A binder for the DUF523 domain-containing protein has to cover a surface of mixed chemistry. Leucines and prolines offer nonpolar patches, but between them lie side-chain amides and loop backbone whose polar groups are costly to bury without a partner. Every structure and outcome described here comes from computation, not measurement.

Target sequence: MNILVSACLLGLNCRYSGDGKYIKELEELKGKVHLIPVCPEQLGGLPTPRNPVELKLGKAFDKEGRDCTEQFCKGAEEVCKLAEYFECTAAILKANSPSCGYGQIYDGSFQGKLIQGNGMTAEILAKRGVKIFSEKNLEELKVCIDEES

Starting binder: DDMERELARLRARAESLSEPARQLFRSYEALIRRIEDEPAAALLMRMLRQQLEIYAERERARRR

Structure prediction before any mutation:
Amino acid sequence: MNILVSACLLGLNCRYSGDGKYIKELEELKGKVHLIPVCPEQLGGLPTPRNPVELKLGKAFDKEGRDCTEQFCKGAEEVCKLAEYFECTAAILKANSPSCGYGQIYDGSFQGKLIQGNGMTAEILAKRGVKIFSEKNLEELKVCIDEES
Amino acid sequence: DDMERELARLRARAESLSEPARQLFRSYEALIRRIEDEPAAALLMRMLRQQLEIYAERERARRR
């Protein structure tokens, strides 16, 4: 079973700030599934570090007002190609991210306000039938893995 | 092996660019060496190469 994972959750320093968010609990999945690391923003051609980005009305703007929508779309397409190539049926995506967030994202004001919505990559993956998890609900993922074995 | 030769080449490239490029290379290298799944390691290599090209383009633009 192949599962996409936001590479920062494996410790890659690919977040906008230039750091990672290593999640130790992902080590429990070794030997049970194959983790396919991705960073949609890097795959879309954005540098690291970079200005933070939030979504508003289907577009991605950084804090200085630069339009990153094309890079976000390209990254989402590249991740979908990888999900198809590796036959991934699930993904572990970084919560609240403008690319990877599922269910909650920031509202585009850069004021720390969360709203209901999906990051651009998470949205496309979900529409293609990929089941989305995050570092916040790994117990649900473990149940899903056990039911498919 | 092919992975070690590629990492050595990309290290030299990162060292010729900038400190942020060196830091990114080290982060990628650590994950690549930790991952036992060869296809996933190859993907990370590809992503690293793409990122170093971004730094190279930025360095060329800065020096103009």

The binder engages through its second and third helices. On helix 2, L24, S27, Y28, L31 and R34 face target L10, L12, N13, Q42 and T48. Helix 3 runs from P39, beside target F86, across the target strand bearing P37 and V38, to R58, which rests on the target's G45–P49 loop.

The first mutant combines L31W and Q50L, and the predicted effect on binding is strongly detrimental. L31 packs on target L10; tryptophan extends to target G11 and L12 and hydrogen-bonds to the G11 backbone, while position 50 stays peripheral. However, binder R34 loses its bond to the target L10 backbone, and binder Q51 its bond to the target Q42 side chain. The larger ring may gain contacts by unsettling its neighbours.

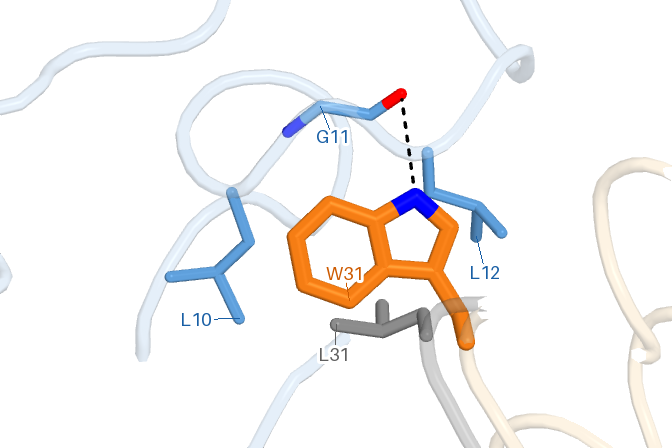
L31W beside target L10, G11 and L12, with the old side chain gray, the new one orange and target residues blue. In every panel, a dashed line is a polar contact in that particular model; only those that persist from model to model count as bonds in the text.

Under L24F, L43E and I54Y, predicted affinity goes down sharply. The original side chains lie against target T48, L82 and the G45/P47 pair, respectively, but the mutant cannot be placed reliably. Crowding by the rings and a charge beside a leucine are both plausible causes.

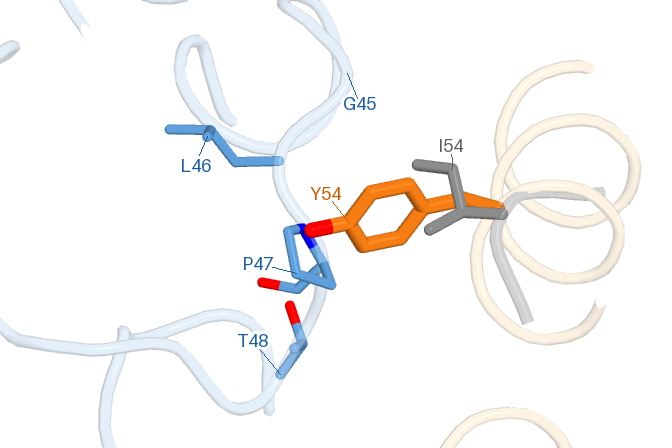
I54Y, overlaid on the earlier design's pose, with target G45, L46, P47 and T48.

Applied to the starting design, R34Q and D37S are binding-neutral in the prediction. R34 gives up its backbone bond to target L10 and its salt bridge with target E27, and loop residue D37 loses a faint contact with target H34 and I36. Binder I35 replaces A40 against target P37. These polar contacts at the rim seem dispensable here, and the starting design is retained.

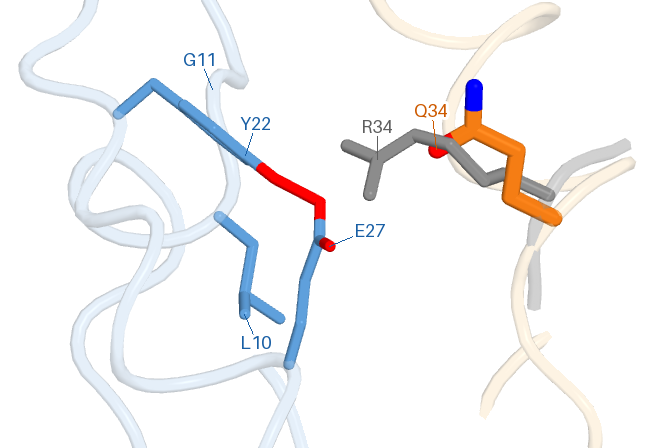
R34Q with target L10, G11, Y22 and E27.

Taken together, Y28L, R34E and M47I appear strongly to disfavor predicted binding. No dependable pose emerges. Leucine cannot reproduce the hydrogen bond from Y28 to target Q42, glutamate reverses the charge facing target E27, and branched isoleucine may fit poorly where flexible M47 lies across target V38, C39 and L43.

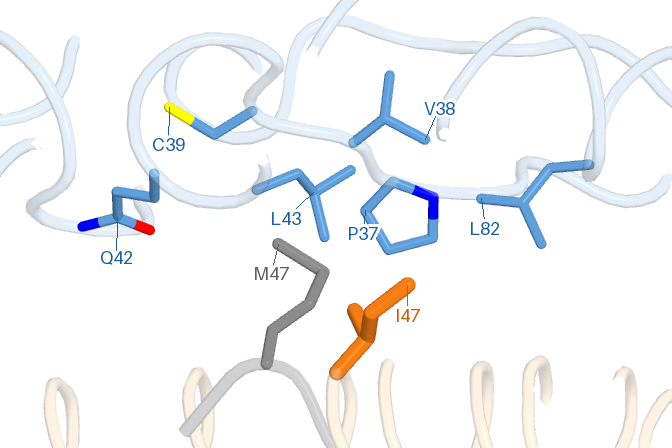
M47I with target P37, V38, C39, Q42, L43 and L82.

The computed effect of S27T and L44F is highly detrimental. S27 hydrogen-bonds to the backbone of target N13, and L44 packs on target P37. Both replacements add bulk while keeping the general chemistry, so the absence of a well-defined complex suggests that at least one site has little spare room.

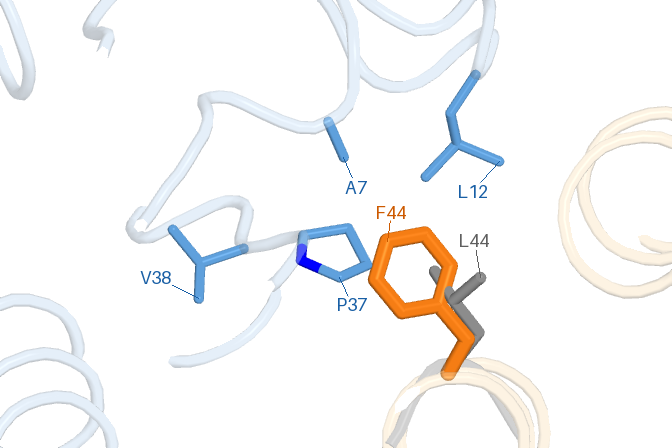
L44F, overlaid on the earlier design's pose, with target A7, L12, P37 and V38.

With L24T and I54V, predicted affinity goes up, and this mutant becomes the best design so far. Threonine only brushes target T48, where leucine packed, while valine keeps the contacts of isoleucine with target G45 and P47. Binder L31 now also reaches target L12, and Q51 bonds to the target Q42 backbone, although M47 leaves target L43. Smaller side chains may let the helices settle more favorably.

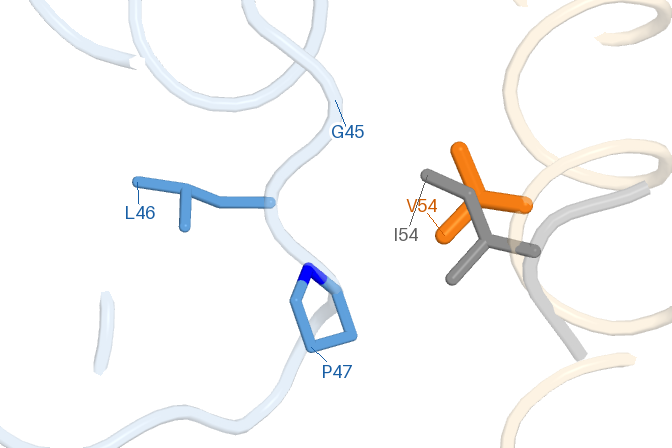
I54V with target G45, L46 and P47.

Applied to this new design, R34I and D37E disfavor binding in the model. Isoleucine cannot maintain the bond from R34 to the target L10 backbone. D37 now hydrogen-bonds to target H34, whereas the longer glutamate merely lies against it. Since R34 was replaced earlier without apparent cost, the change at 37 may matter more, though neither is tested alone.

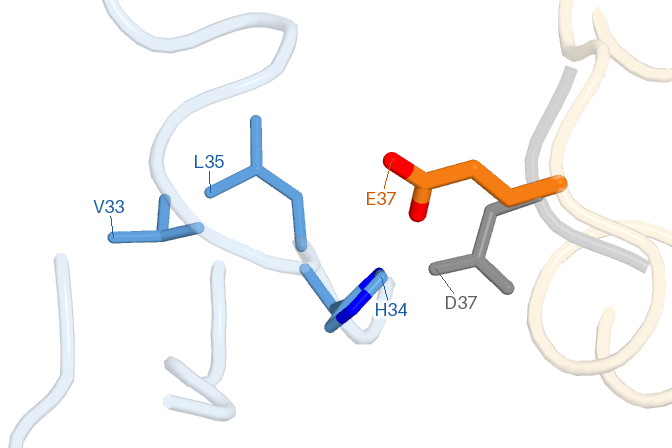
D37E with target V33, H34 and L35.

As a pair, Y28F and P39K appear to weaken predicted binding. Phenylalanine still packs on target L12 but lacks the hydroxyl that bonds to target Q42, and binder Q51 also loses its bond to that residue's backbone. Lysine preserves the contact of proline with target F86. The missing hydroxyl is the likelier explanation, although proline may also help to start helix 3.

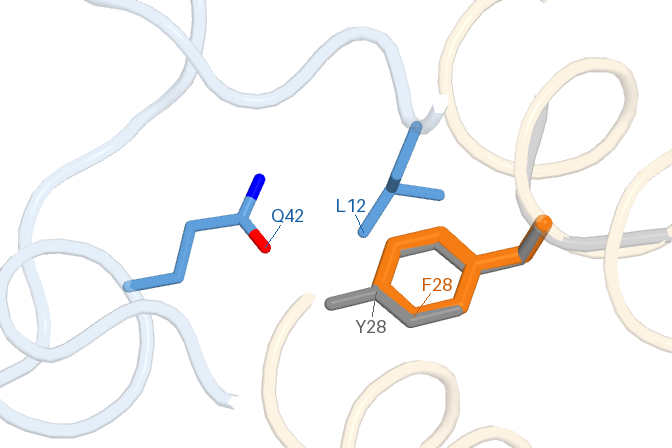
Y28F with target L12 and Q42.

The modelled effect of R34Y, M47V and Q50M is severely detrimental. R34 bonds to the target L10 backbone, M47 packs on target V38, and Q50 grazes target L43; the mutant's own placement is uncertain. As with isoleucine earlier, a shorter, branched residue at 47 may fail to reach the strand, but the accompanying mutations could also be responsible.

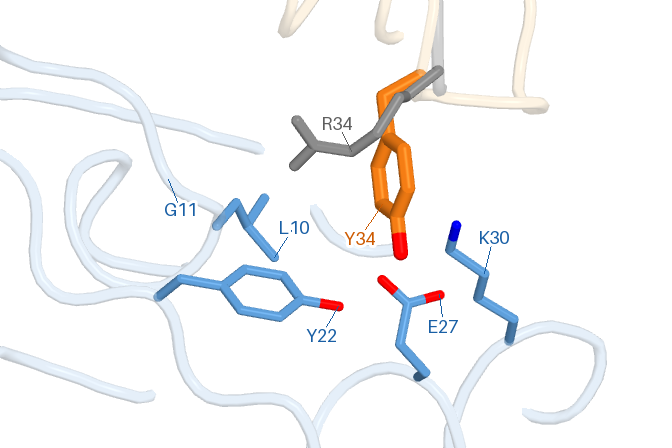
R34Y, overlaid on the earlier design's pose, with target L10, G11, Y22, E27 and K30.

Under M47Y, V54T and R58V, computed affinity falls steeply, and no reliable arrangement is found. A rigid ring replaces methionine at target V38, a hydroxyl enters the nonpolar contact of V54 with target G45 and P47, and valine may be too short to meet P47 as R58 does. Position 47 may demand a particular shape as well as hydrophobicity.

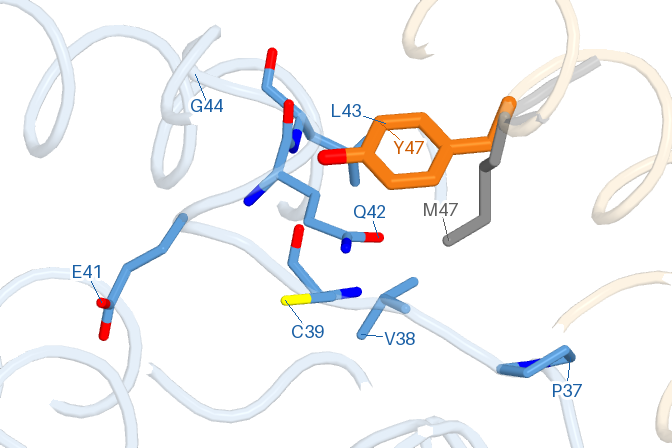
M47Y, overlaid on the earlier design's pose, with target P37, V38, C39 and E41 to G44.

Introduced into the best design so far, L31M and Q51L strongly disfavor predicted binding. The model offers no trustworthy complex. Methionine could plausibly follow L31 onto target L10 and L12, but leucine cannot replace the hydrogen bonds from Q51 to the backbone of target Q42 and L46. Leaving those groups without a partner is the more evident liability.

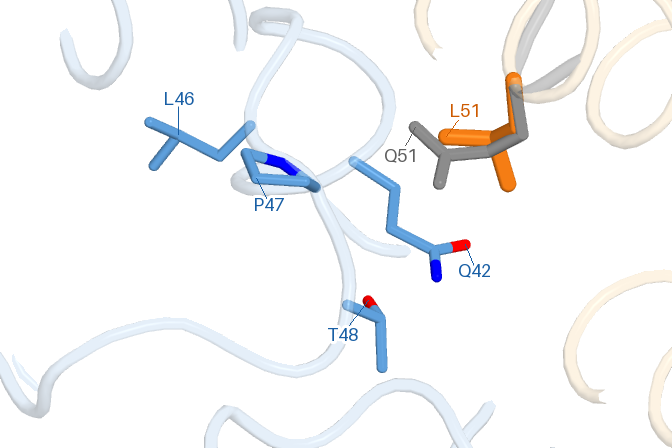
Q51L, overlaid on the earlier design's pose, with target Q42, L46, P47 and T48.

Together, Y28D and R46W appear to be very unfavorable for modelled binding, and the pose becomes uncertain. Aspartate removes the ring that covers target L12 and is probably too short to bond to target Q42. Because R46 here only skims target L43, E78 and L82, the lost tyrosine is the stronger suspect, though tryptophan could add crowding.

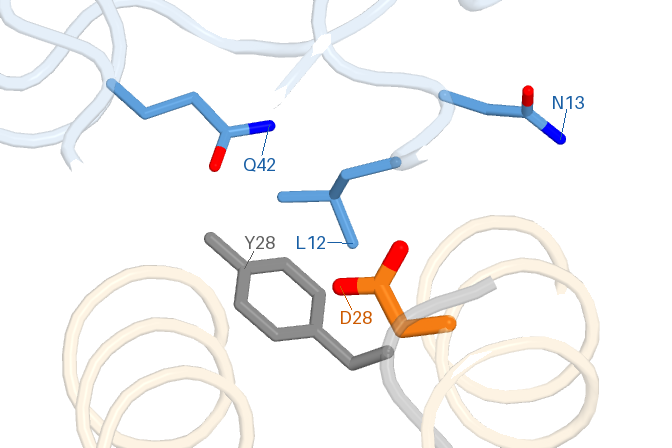
Y28D with target L12, N13 and Q42.

The predicted effect of A40E, R46N and Q51M is again strongly detrimental. With no credible pose, the explanation rests on the old contacts. Glutamate brings size and charge to the place where A40 meets target P37, asparagine shortens a marginal residue, and methionine, like leucine, lacks the amide with which Q51 engages the target backbone.

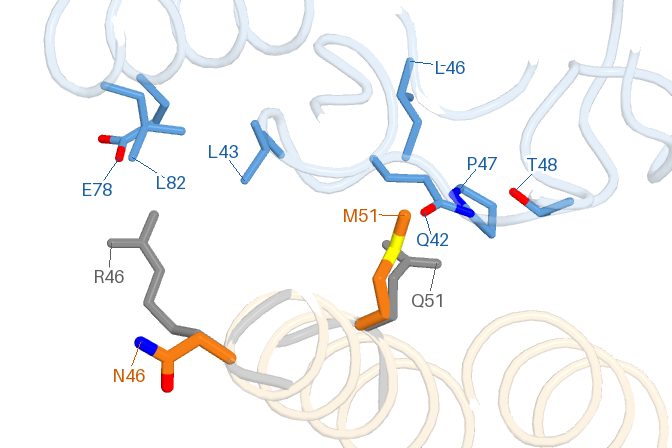
Q51M and R46N, overlaid on the earlier design's pose, with target Q42, L43, L46 to T48, E78 and L82.

Under T24Q, Y55H and R58L, predicted affinity rises, making this the best design so far. Where threonine hardly reached target T48, glutamine packs on it and hydrogen-bonds to target Q42 and the N13 backbone. Histidine keeps the bond of tyrosine to the target T48 backbone, and leucine takes over the packing of arginine on target P47. Binder Q50 now packs on target L43 and bonds to the Q42 and L43 backbone, while Q51 releases the Q42 backbone. The richer polar network probably contributes, but no mutation can be credited alone.

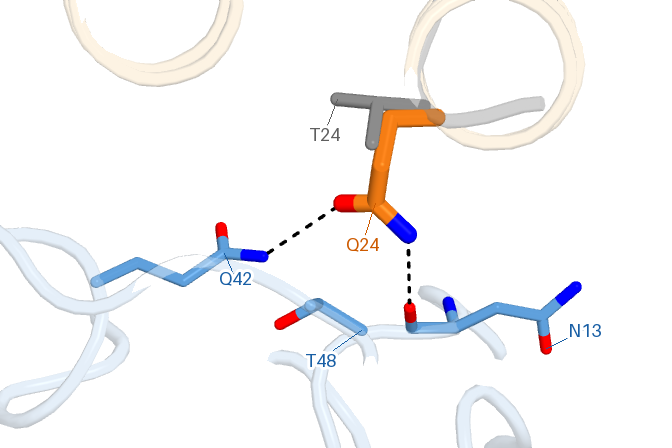
T24Q with target N13, Q42 and T48.

Applied to that design, L44E, Q50N and V54A heavily disfavor computed binding, leaving its placement unresolved. Glutamate puts a charge where L44 covers target P37, asparagine may fall short of the target backbone that Q50 reaches, and alanine withdraws much of the surface that V54 presents to target G45 and P47.

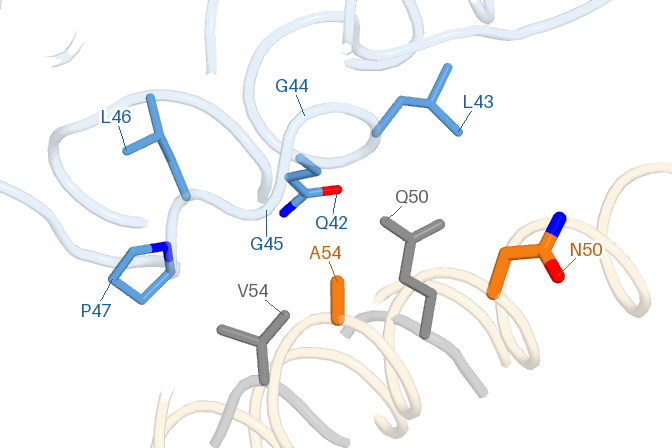
Q50N and V54A with target Q42 through P47.

Taken as a set, L31I, R34K and R46Q appear to be binding-neutral in the prediction and are not carried forward. Isoleucine stays on target L12 while exchanging L10 for G11. Lysine drops the bond to the target L10 backbone, and glutamine loses the salt bridge that R46 makes with target E78 in this design. Such exposed interactions probably gain little over contact with water.

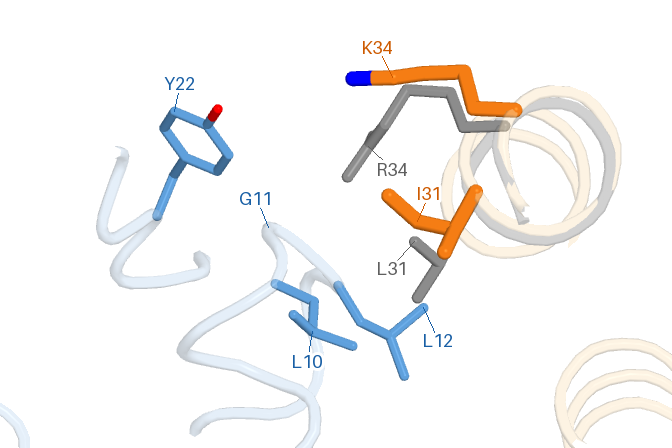
L31I and R34K with target L10, G11, L12 and Y22.

The expected effect of R13M and L43V on binding is neutral, so neither is kept. Position 13, on helix 1, makes no persistent target contact with either side chain. Valine at 43 stays on target L82 and trades P37 for F86, while binder M47 regains target L43. This patch seems to accept either aliphatic residue.

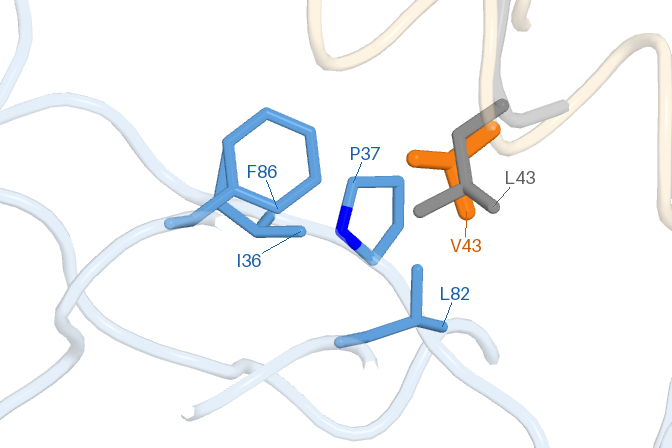
L43V with target I36, P37, L82 and F86.

The best design overall therefore differs from the start by L24Q, I54V, Y55H and R58L. It is predicted to bind far better, with a confidently modelled interface.

Final binder: DDMERELARLRARAESLSEPARQQFRSYEALIRRIEDEPAAALLMRMLRQQLEVHAELERARRR

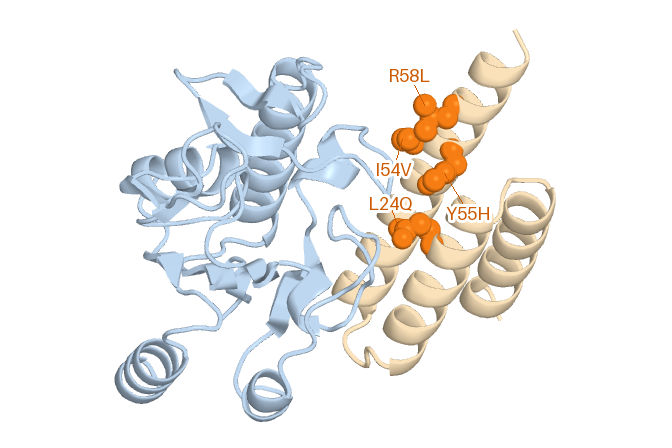
The whole final complex, with the target pale blue, the binder pale orange and side chains that differ from the start as orange spheres.

The predictions favor a binder that supplies hydrogen-bond partners to target Q42 and the backbone around it. Glutamines at binder positions 24, 50 and 51 and tyrosine at 28 fill this role, supported by S27 at target N13 and histidine at 55 at target T48. Around them, the favored packing uses moderate nonpolar side chains: leucine or isoleucine at 31 for target L12, alanine at 40 and leucine at 44 for P37, methionine at 47 for V38, leucine or valine at 43 for L82, and valine at 54 and leucine at 58 for P47. The rim arginines at 34 and 46 appear replaceable, while aspartate at 37 may be worth keeping.

The same predictions argue against large aromatics at 31, 44, 47 and 54, acidic residues at 40, 43 and 44, and removal of the hydroxyl at 28, the amide at 51 or the methionine at 47. Because every mutant carries more than one mutation, these preferences remain inferences from combinations.